# Nanobody mutations against a TubC docking domain protein

The target is a TubC N-terminal docking domain-containing protein from a Bacillota bacterium.

Target sequence: MVQLNAEDIIRGLKRLKSLAKQDILISSRAPDPELWLKTATARKEKYEALITLVEEHGVQRAYQIALDDYASLVALVPPDSDGSLTYAKGEEQALEIFFKTLGLNGDTLQDARSNRVEVGGA

Starting nanobody, numbered sequentially rather than by an antibody scheme: QVQLQESGGGLVQPGGSLRLSCAASGRTFSFSAMGWFRQAPGKGREFVASISSRGGSTDYTDSVKGRFTISRDNAKNTMYLQMNNLKPEDTATYYCARTDFSIILEERDLYKHWGQGTQVTVSS

Structure prediction before any mutation:
Amino acid sequence: MVQLNAEDIIRGLKRLKSLAKQDILISSRAPDPELWLKTATARKEKYEALITLVEEHGVQRAYQIALDDYASLVALVPPDSDGSLTYAKGEEQALEIFFKTLGLNGDTLQDARSNRVEVGGA
Amino acid sequence: QVQLQESGGGLVQPGGSLRLSCAASGRTFSFSAMGWFRQAPGKGREFVASISSRGGSTDYTDSVKGRFTISRDNAKNTMYLQMNNLKPEDTATYYCARTDFSIILEERDLYKHWGQGTQVTVSS
């Protein structure tokens, strides 16, 4: 994360957004089109939000908000009554991919998943 | 995309109460944090209250703590602001707003989706 400047991060996010848009376009051909469409749409929208966040608030603030957002999403407990969990899965995918491109290791991601990390601390 | 519509504003005497509602459309309401902002004549839009996507965390600007309560009903895609003990300085246009994240935020520019506003006027 601290190794990349904002321009490089935004460039990577724009590429990820383009890939998610491609997945939306081909979603009708997927084995589960609704799942594919919903998760790809969630990824695209999250990358858009992250681009704006980096542009307006810088990399460090963007990373912290993204980490807190991720911890909050993985704390959600199913069942999926209307596909809302499917959308959250797409958001989770986008954040995990974003963190991996920033160089976060699997232990940090697993800690956020496994423990109930309170927003803003402990 | 997301459409937000406020209701419940009006004219009320000092000490009175109002409840604002914000109806949201779109499939992502349940996973977005929401907020209320207000704008008095001649002033900028200021943060009033926010609520996390699941409703477990809330925050308020100091001048409304103890008087205003934010809540949400995700089954109805609706957010509320209960305003008690209203004062003349609470007179403003109130806007509901939505972030693209699930956590509470007070920074106005992190709210990318806005309603049209509802007028609250507190006068004797």

Nothing here is measured: every structure and every effect on binding is a computed prediction.

## The CDR loops against the target's helices

Does Arg54Glu/Asp100Pro/Ile103Trp in the binder weaken or strengthen binding to the target?

Prediction: It weakens it greatly, so the starting design remains the running best. Originally, binder Arg54 rests against target Leu76, Ile103 meets target Asp68, and Asp100 touches target Ala49 while its backbone hydrogen-bonds to target Lys46. Proline could distort that backbone, but the variant has no reliable placement in which to check.

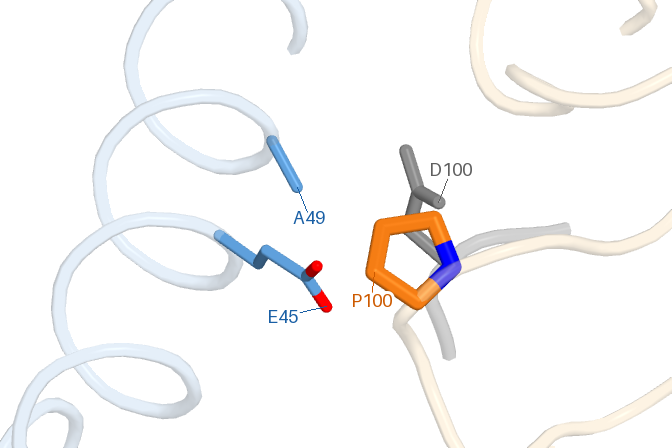
Asp100Pro beside target Glu45 and Ala49, with the old side chain gray, the new one orange and target residues blue. Only one of the repeated predictions is pictured each time, with dashes for its possible hydrogen bonds; the text follows the consensus of the predictions, so the two can differ.

If the running best acquires Arg54Tyr/Ser57Asn/Lys112Arg, which way does binding move?

Prediction: Upward, most likely, and all three mutations carry forward. Binder position 54 still lies against target Leu76, position 112 keeps its salt bridge to target Glu56, and position 57 still has no lasting contact. An aromatic ring may suit the leucine better than arginine does, though the unchanged partners leave the gain unexplained.

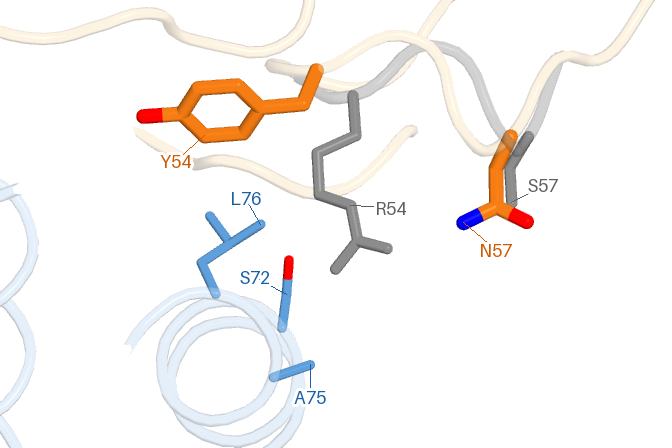
Arg54Tyr/Ser57Asn with target Ser72, Ala75 and Leu76.

Does Phe29Leu/Arg112Tyr improve complementarity at the interface?

Prediction: No, modelled binding worsens sharply, and the variant is dropped. Binder Leu29 loses the contact that phenylalanine makes with target Tyr87, while Tyr112 trades the salt bridge to target Glu56 for packing against target Thr52. The missing ring at 29 or the added ring at 112 could be responsible.

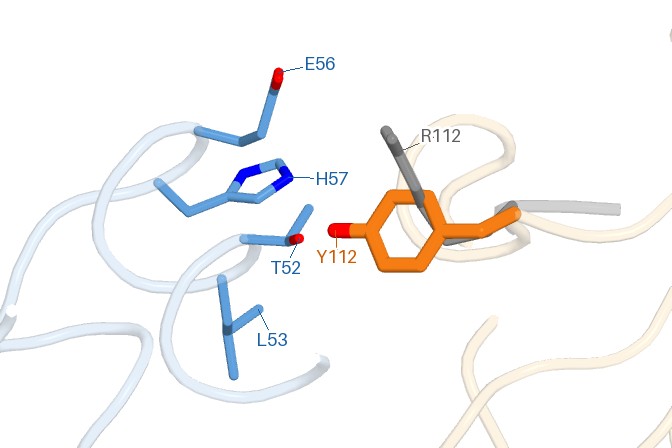
Arg112Tyr with target Thr52, Leu53, Glu56 and His57.

Does Ser30Thr/Asp109Gln affect how the nanobody binds?

Prediction: It seems to: binding weakens greatly, and neither mutation is kept. Binder Thr30 sits against target Tyr87 just as serine does. Binder Asp109 only grazes target Glu56 and His57, and glutamine still grazes the histidine. Such small differences do not account for the loss.

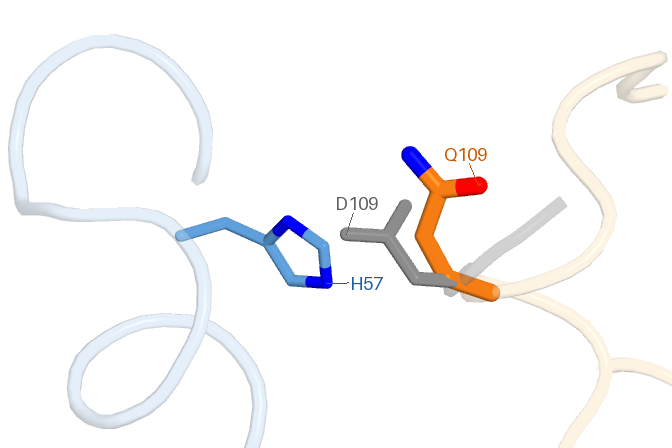
Asp109Gln with target His57.

Does Tyr54Arg/Gly55Leu weaken or strengthen binding?

Prediction: It weakens it, and the running best stands. The binder shifts, with Arg54 hydrogen-bonding to target Ser84 where tyrosine packs against target Leu76. Binder Leu55, replacing a glycine with no steady contact, merely brushes target Ser72 and Val74. These contacts may be poor compensation for the lost aromatic packing.

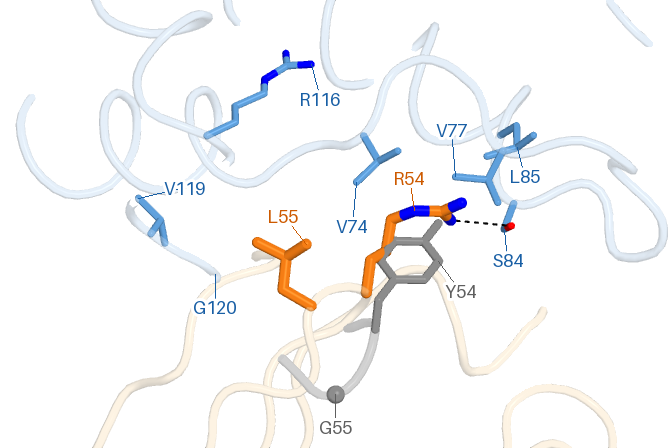
Tyr54Arg/Gly55Leu with target Val74, Val77, Ser84 and Leu85, the old binder overlaid on the new pose.

## CDR3 at target Ile65 and Asp69, CDR1 at target Tyr87

Suppose the running best acquires Ser30Leu/Phe101Tyr/Leu110Asp: where does binding go?

Prediction: Far downward, most likely, and the variant is set aside. In the running best, Ser30 touches target Tyr87, Phe101 lies across target Ala49, Leu53, Ile65 and Asp69, and Leu110 covers target His57 and Ile65. Burying a hydroxyl and a charge on the largely nonpolar patch under 101 and 110 is plausibly costly, but no dependable pose emerges to show it.

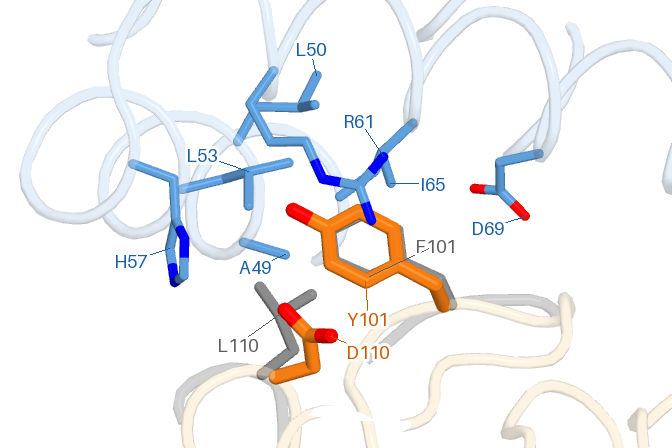
Phe101Tyr/Leu110Asp overlaid on the earlier pose, with target Ala49, Leu53, His57, Ile65 and Asp69.

Does Phe29Val/Phe101Ser/Ser102Thr improve the fit to the target?

Prediction: No, computed binding worsens, and the running best is unchanged. The binder docks differently, and Val29 lacks phenylalanine's contact with target Tyr87. Binder Ser101 replaces broad packing with a hydrogen bond to target Asp69. Binder Thr102 still bonds to target Asp69, loses target Ser72 and reaches target Lys46 and Ala49. The new polar contacts apparently cannot make up for two lost rings.

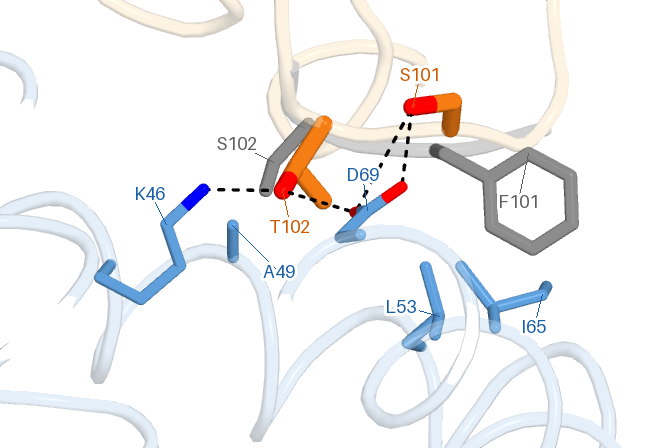
Phe101Ser/Ser102Thr with target Lys46, Ala49, Leu53, Ile65 and Asp69, the old binder overlaid on the new pose.

Does Phe31Ala/Ser32Phe have any effect on binding?

Prediction: It seems to: binding improves, and this variant becomes the running best. Neither binder Phe31 nor Ser32 holds a steady contact, whereas Ala31 and Phe32 both press against target Tyr87, joined by binder Thr28. A tyrosine ring offers a broad face for packing, and moving the binder's bulk along by one position may let CDR1 fit around it.

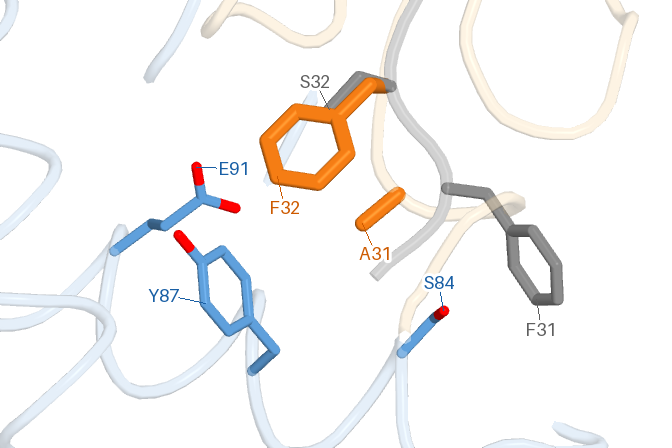
Phe31Ala/Ser32Phe with target Ser84, Tyr87 and Glu91, the old binder overlaid on the new pose.

Does Ala31Pro/Phe101Pro weaken or strengthen binding?

Prediction: It weakens it severely, and both mutations are discarded. They replace binder Ala31, which meets target Tyr87, and the Phe101 ring that spans target Ala49, Leu53, Ile65 and Asp69. The variant cannot be placed with confidence. Proline restricts the backbone and lacks phenylalanine's reach, so either loop could suffer.

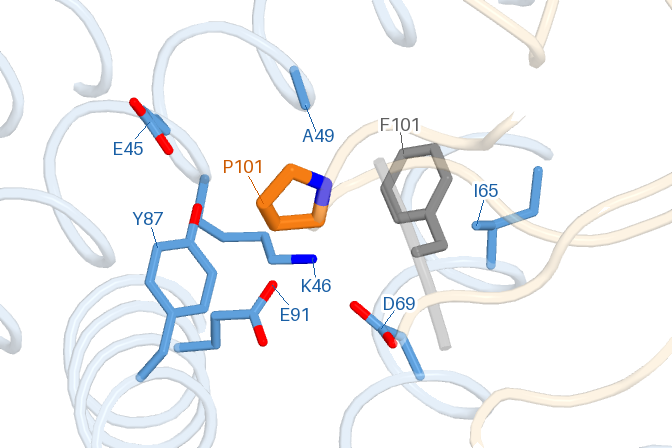
Phe101Pro overlaid on the earlier pose, with target Lys46, Ala49, Ile65 and Asp69.

If Asn57Lys/Leu105Tyr enters the running best, which direction does binding take?

Prediction: Downward, most likely, so it is not adopted. Binder position 57 has no stable contact with either side chain. Binder Leu105 only skims target Arg61, while Tyr105 settles against target Ile65. The contacts do not explain the decline, a reminder that added packing need not make a better design.

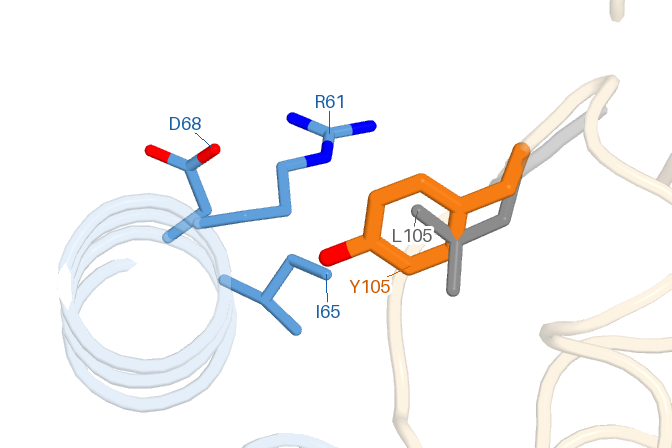
Leu105Tyr with target Arg61, Ile65 and Asp68.

## CDR2 around target Leu76

Does Ser53Gly/Gly55Ser improve complementarity with the target?

Prediction: Yes, modelled binding improves, and both mutations carry forward. A faint contact with target Leu76 simply passes from binder position 53 to 55. The larger change is at binder Tyr54 between them, which gains packing against target Leu73 and Ala88 and a hydrogen bond to target Glu91. Relocating the flexible glycine may let the loop seat that ring more fully.

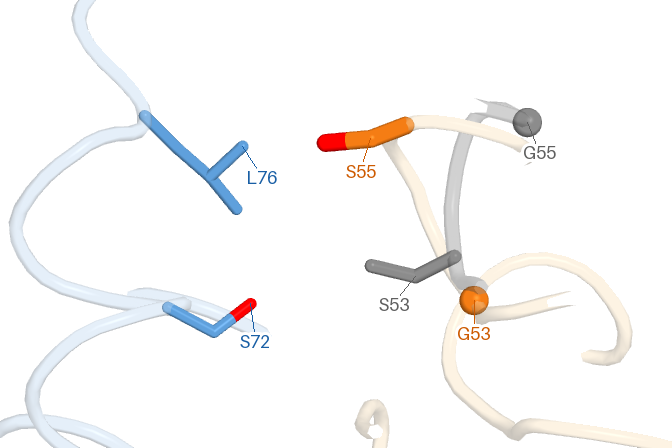
Ser53Gly/Gly55Ser with target Ser72 and Leu76.

Does Arg27Gln/Tyr54Phe alter binding to the target?

Prediction: It seems to: binding falls steeply, and the running best stays. Binder Gln27 exchanges a salt bridge with target Glu45 for a hydrogen bond to target Lys38. Binder Phe54 packs against target Leu76, Ser84, Leu85 and Ala88, but lacks tyrosine's hydrogen bonds to target Glu91 and the Ala88 backbone. Binder Phe101 also loses target Lys46, and Asp109 loses its backbone bond to target His57. The hydroxyl, the salt bridge or both probably matter.

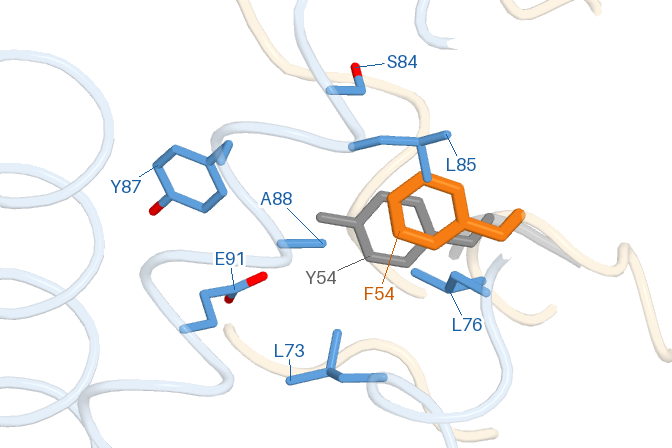
Tyr54Phe with target Leu73, Leu76, Ser84, Leu85, Ala88 and Glu91.

## CDR3 and the target's charged side chains

Does Leu105Phe/Glu107Asp weaken or strengthen binding?

Prediction: Neither; it holds about steady, and the running best is retained. The shorter binder Asp107 loses glutamate's salt bridge to target Arg61, while Phe105 gains a contact with target Ile65 that leucine lacks. The two effects may cancel, or each may be small.

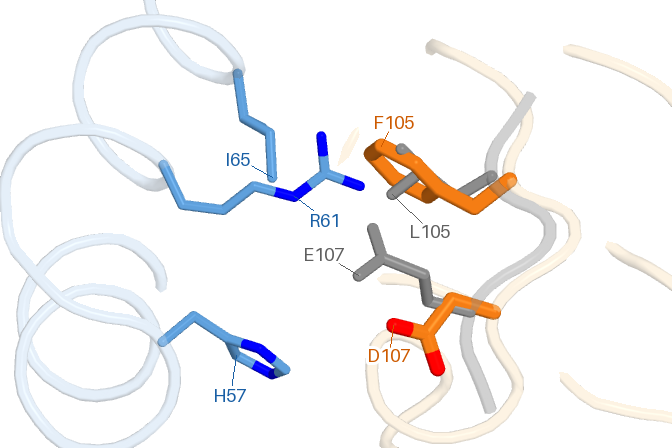
Leu105Phe/Glu107Asp with target His57, Arg61 and Ile65.

Suppose the running best takes on Arg27Met/Phe101Leu: which way does binding move?

Prediction: Downward, most likely, and the variant is dropped. Uncharged binder Met27 cannot keep the salt bridge to target Glu45. Binder Leu101 still meets target Ile65 and Asp69 but no longer reaches target Lys46, Ala49 or Leu53. Its neighbors loosen too, Asp100 losing target Lys46 and Ala49, and Ser102 losing target Ser72. This suggests that position 101 needs size and shape as well as hydrophobicity.

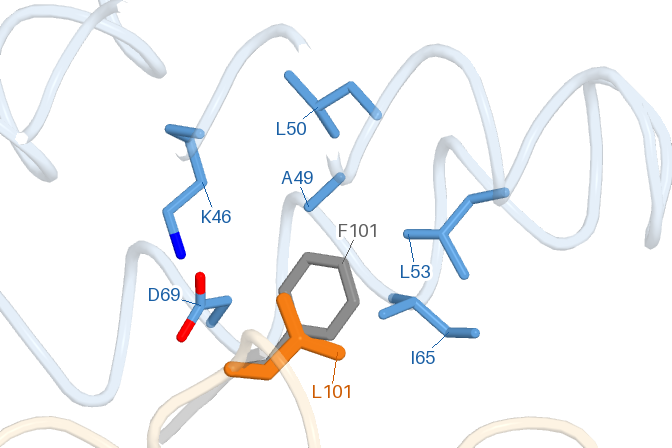
Phe101Leu with target Lys46, Ala49, Leu53, Ile65 and Asp69.

Does Phe101Tyr/Ser102Gln make the interface more complementary?

Prediction: No, computed binding is much worse, and neither mutation is kept. Binder Tyr101 retains most of the ring's packing, losing target Lys46 but hydrogen-bonding to the backbone of target Ala49. Binder Gln102 keeps the backbone bond to target Asp69, yet swaps serine's side-chain bonds to target Asp69 and Ser72 for packing against target Ser72 and Leu73. The backbone bond from binder Asp109 to target His57 also goes. Lost hydrogen bonds or a crowded hydroxyl could underlie the drop.

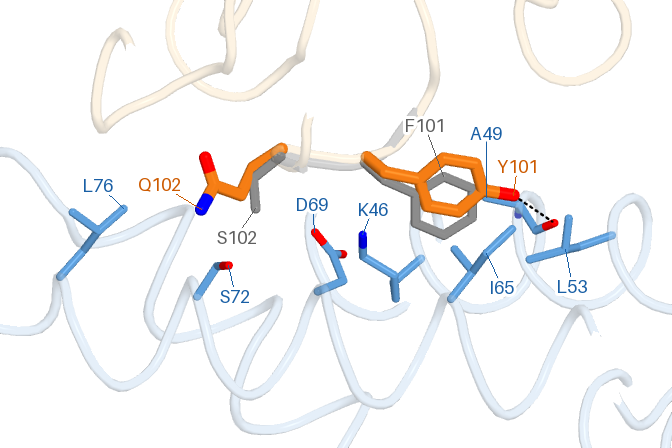
Phe101Tyr/Ser102Gln with target Ala49, Leu53, Ile65, Asp69 and Ser72.

Does Ser30Ile/Arg112Gly affect how well the nanobody binds?

Prediction: It does not appear to, and the running best remains. Binder Ile30 gives up a glancing contact with target Ser84, and Gly112 loses both the packing against target Thr52 and the salt bridge to target Glu56. That bridge may be worth little, as is common for charge pairs exposed to water. Its loss alone is therefore an unlikely explanation for the Phe29Leu/Arg112Tyr result.

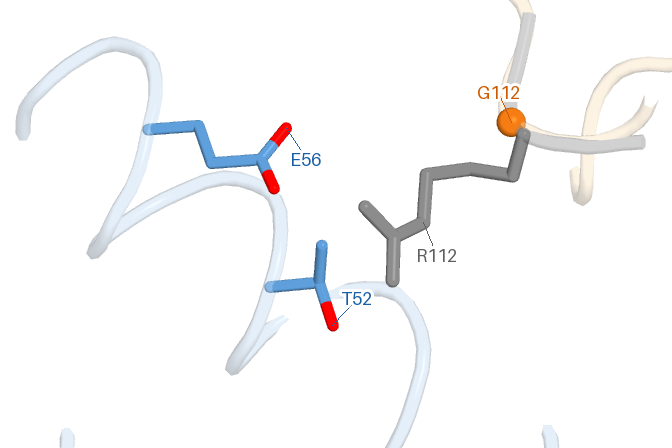
Arg112Gly with target Thr52 and Glu56.

Does Ala31Ser/Tyr54Arg/Ile104Val weaken or strengthen binding?

Prediction: It weakens it, and the variant is not adopted. Binder Ser31 still touches target Tyr87, and position 104 has no steady contact either way. Binder Arg54 keeps target Leu76 and forms a salt bridge with target Glu91, but leaves target Leu73 and Ala88. Elsewhere, binder Ser30 gains a hydrogen bond to target Ser84, while Phe101 loses target Lys46 and Arg112 loses target Thr52. As in the earlier comparisons, arginine seems a poorer fit than tyrosine at 54, even with a charged partner.

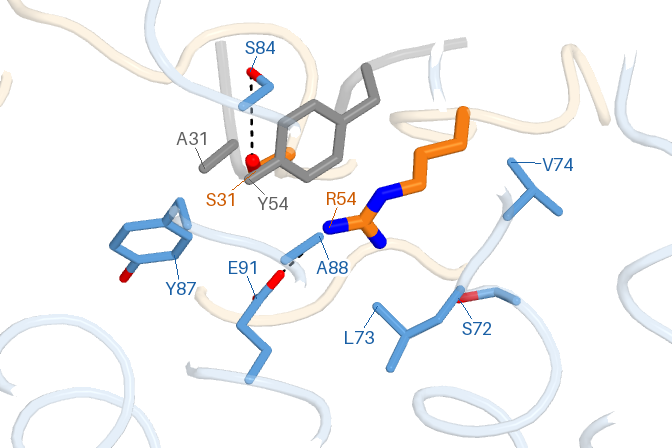
Ala31Ser/Tyr54Arg with target Leu73, Ser84, Tyr87, Ala88 and Glu91.

## The whole interface

The best design overall carries Phe31Ala/Ser32Phe/Ser53Gly/Arg54Tyr/Gly55Ser/Ser57Asn/Lys112Arg and is predicted to bind far better than the starting nanobody.

Final sequence: QVQLQESGGGLVQPGGSLRLSCAASGRTFSAFAMGWFRQAPGKGREFVASISGYSGNTDYTDSVKGRFTISRDNAKNTMYLQMNNLKPEDTATYYCARTDFSIILEERDLYRHWGQGTQVTVSS

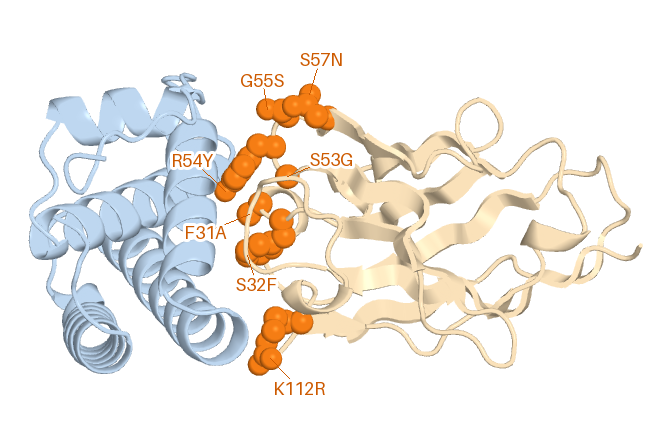
The final complex, with the target pale blue, the binder pale orange and side chains that differ from the start as orange spheres.

Every variant combines mutations, so preferences at single positions are inferences. In CDR3, the predictions favor phenylalanine at 101, spread over target Lys46, Ala49, Leu53, Ile65 and Asp69, and a small serine at 102 hydrogen-bonding to target Asp69 and Ser72. Binder Asp100 supports them at target Lys46 and Ala49, as does nonpolar Leu110 at target His57 and Ile65.

In CDR2, they favor Tyr54 between Gly53 and Ser55, supplying both a ring for target Leu73, Leu76 and Ala88 and a hydroxyl for target Glu91. In CDR1, they favor a small residue at 31 and an aromatic one at 32 against target Tyr87, with Phe29 retained and Arg27 paired with target Glu45. The salt bridges from binder positions 107 and 112 look more negotiable.

The predictions argue against replacing Phe101, enlarging Ser102, putting proline into the contact loops or a charge at 110, and giving up either the ring or the hydroxyl of Tyr54.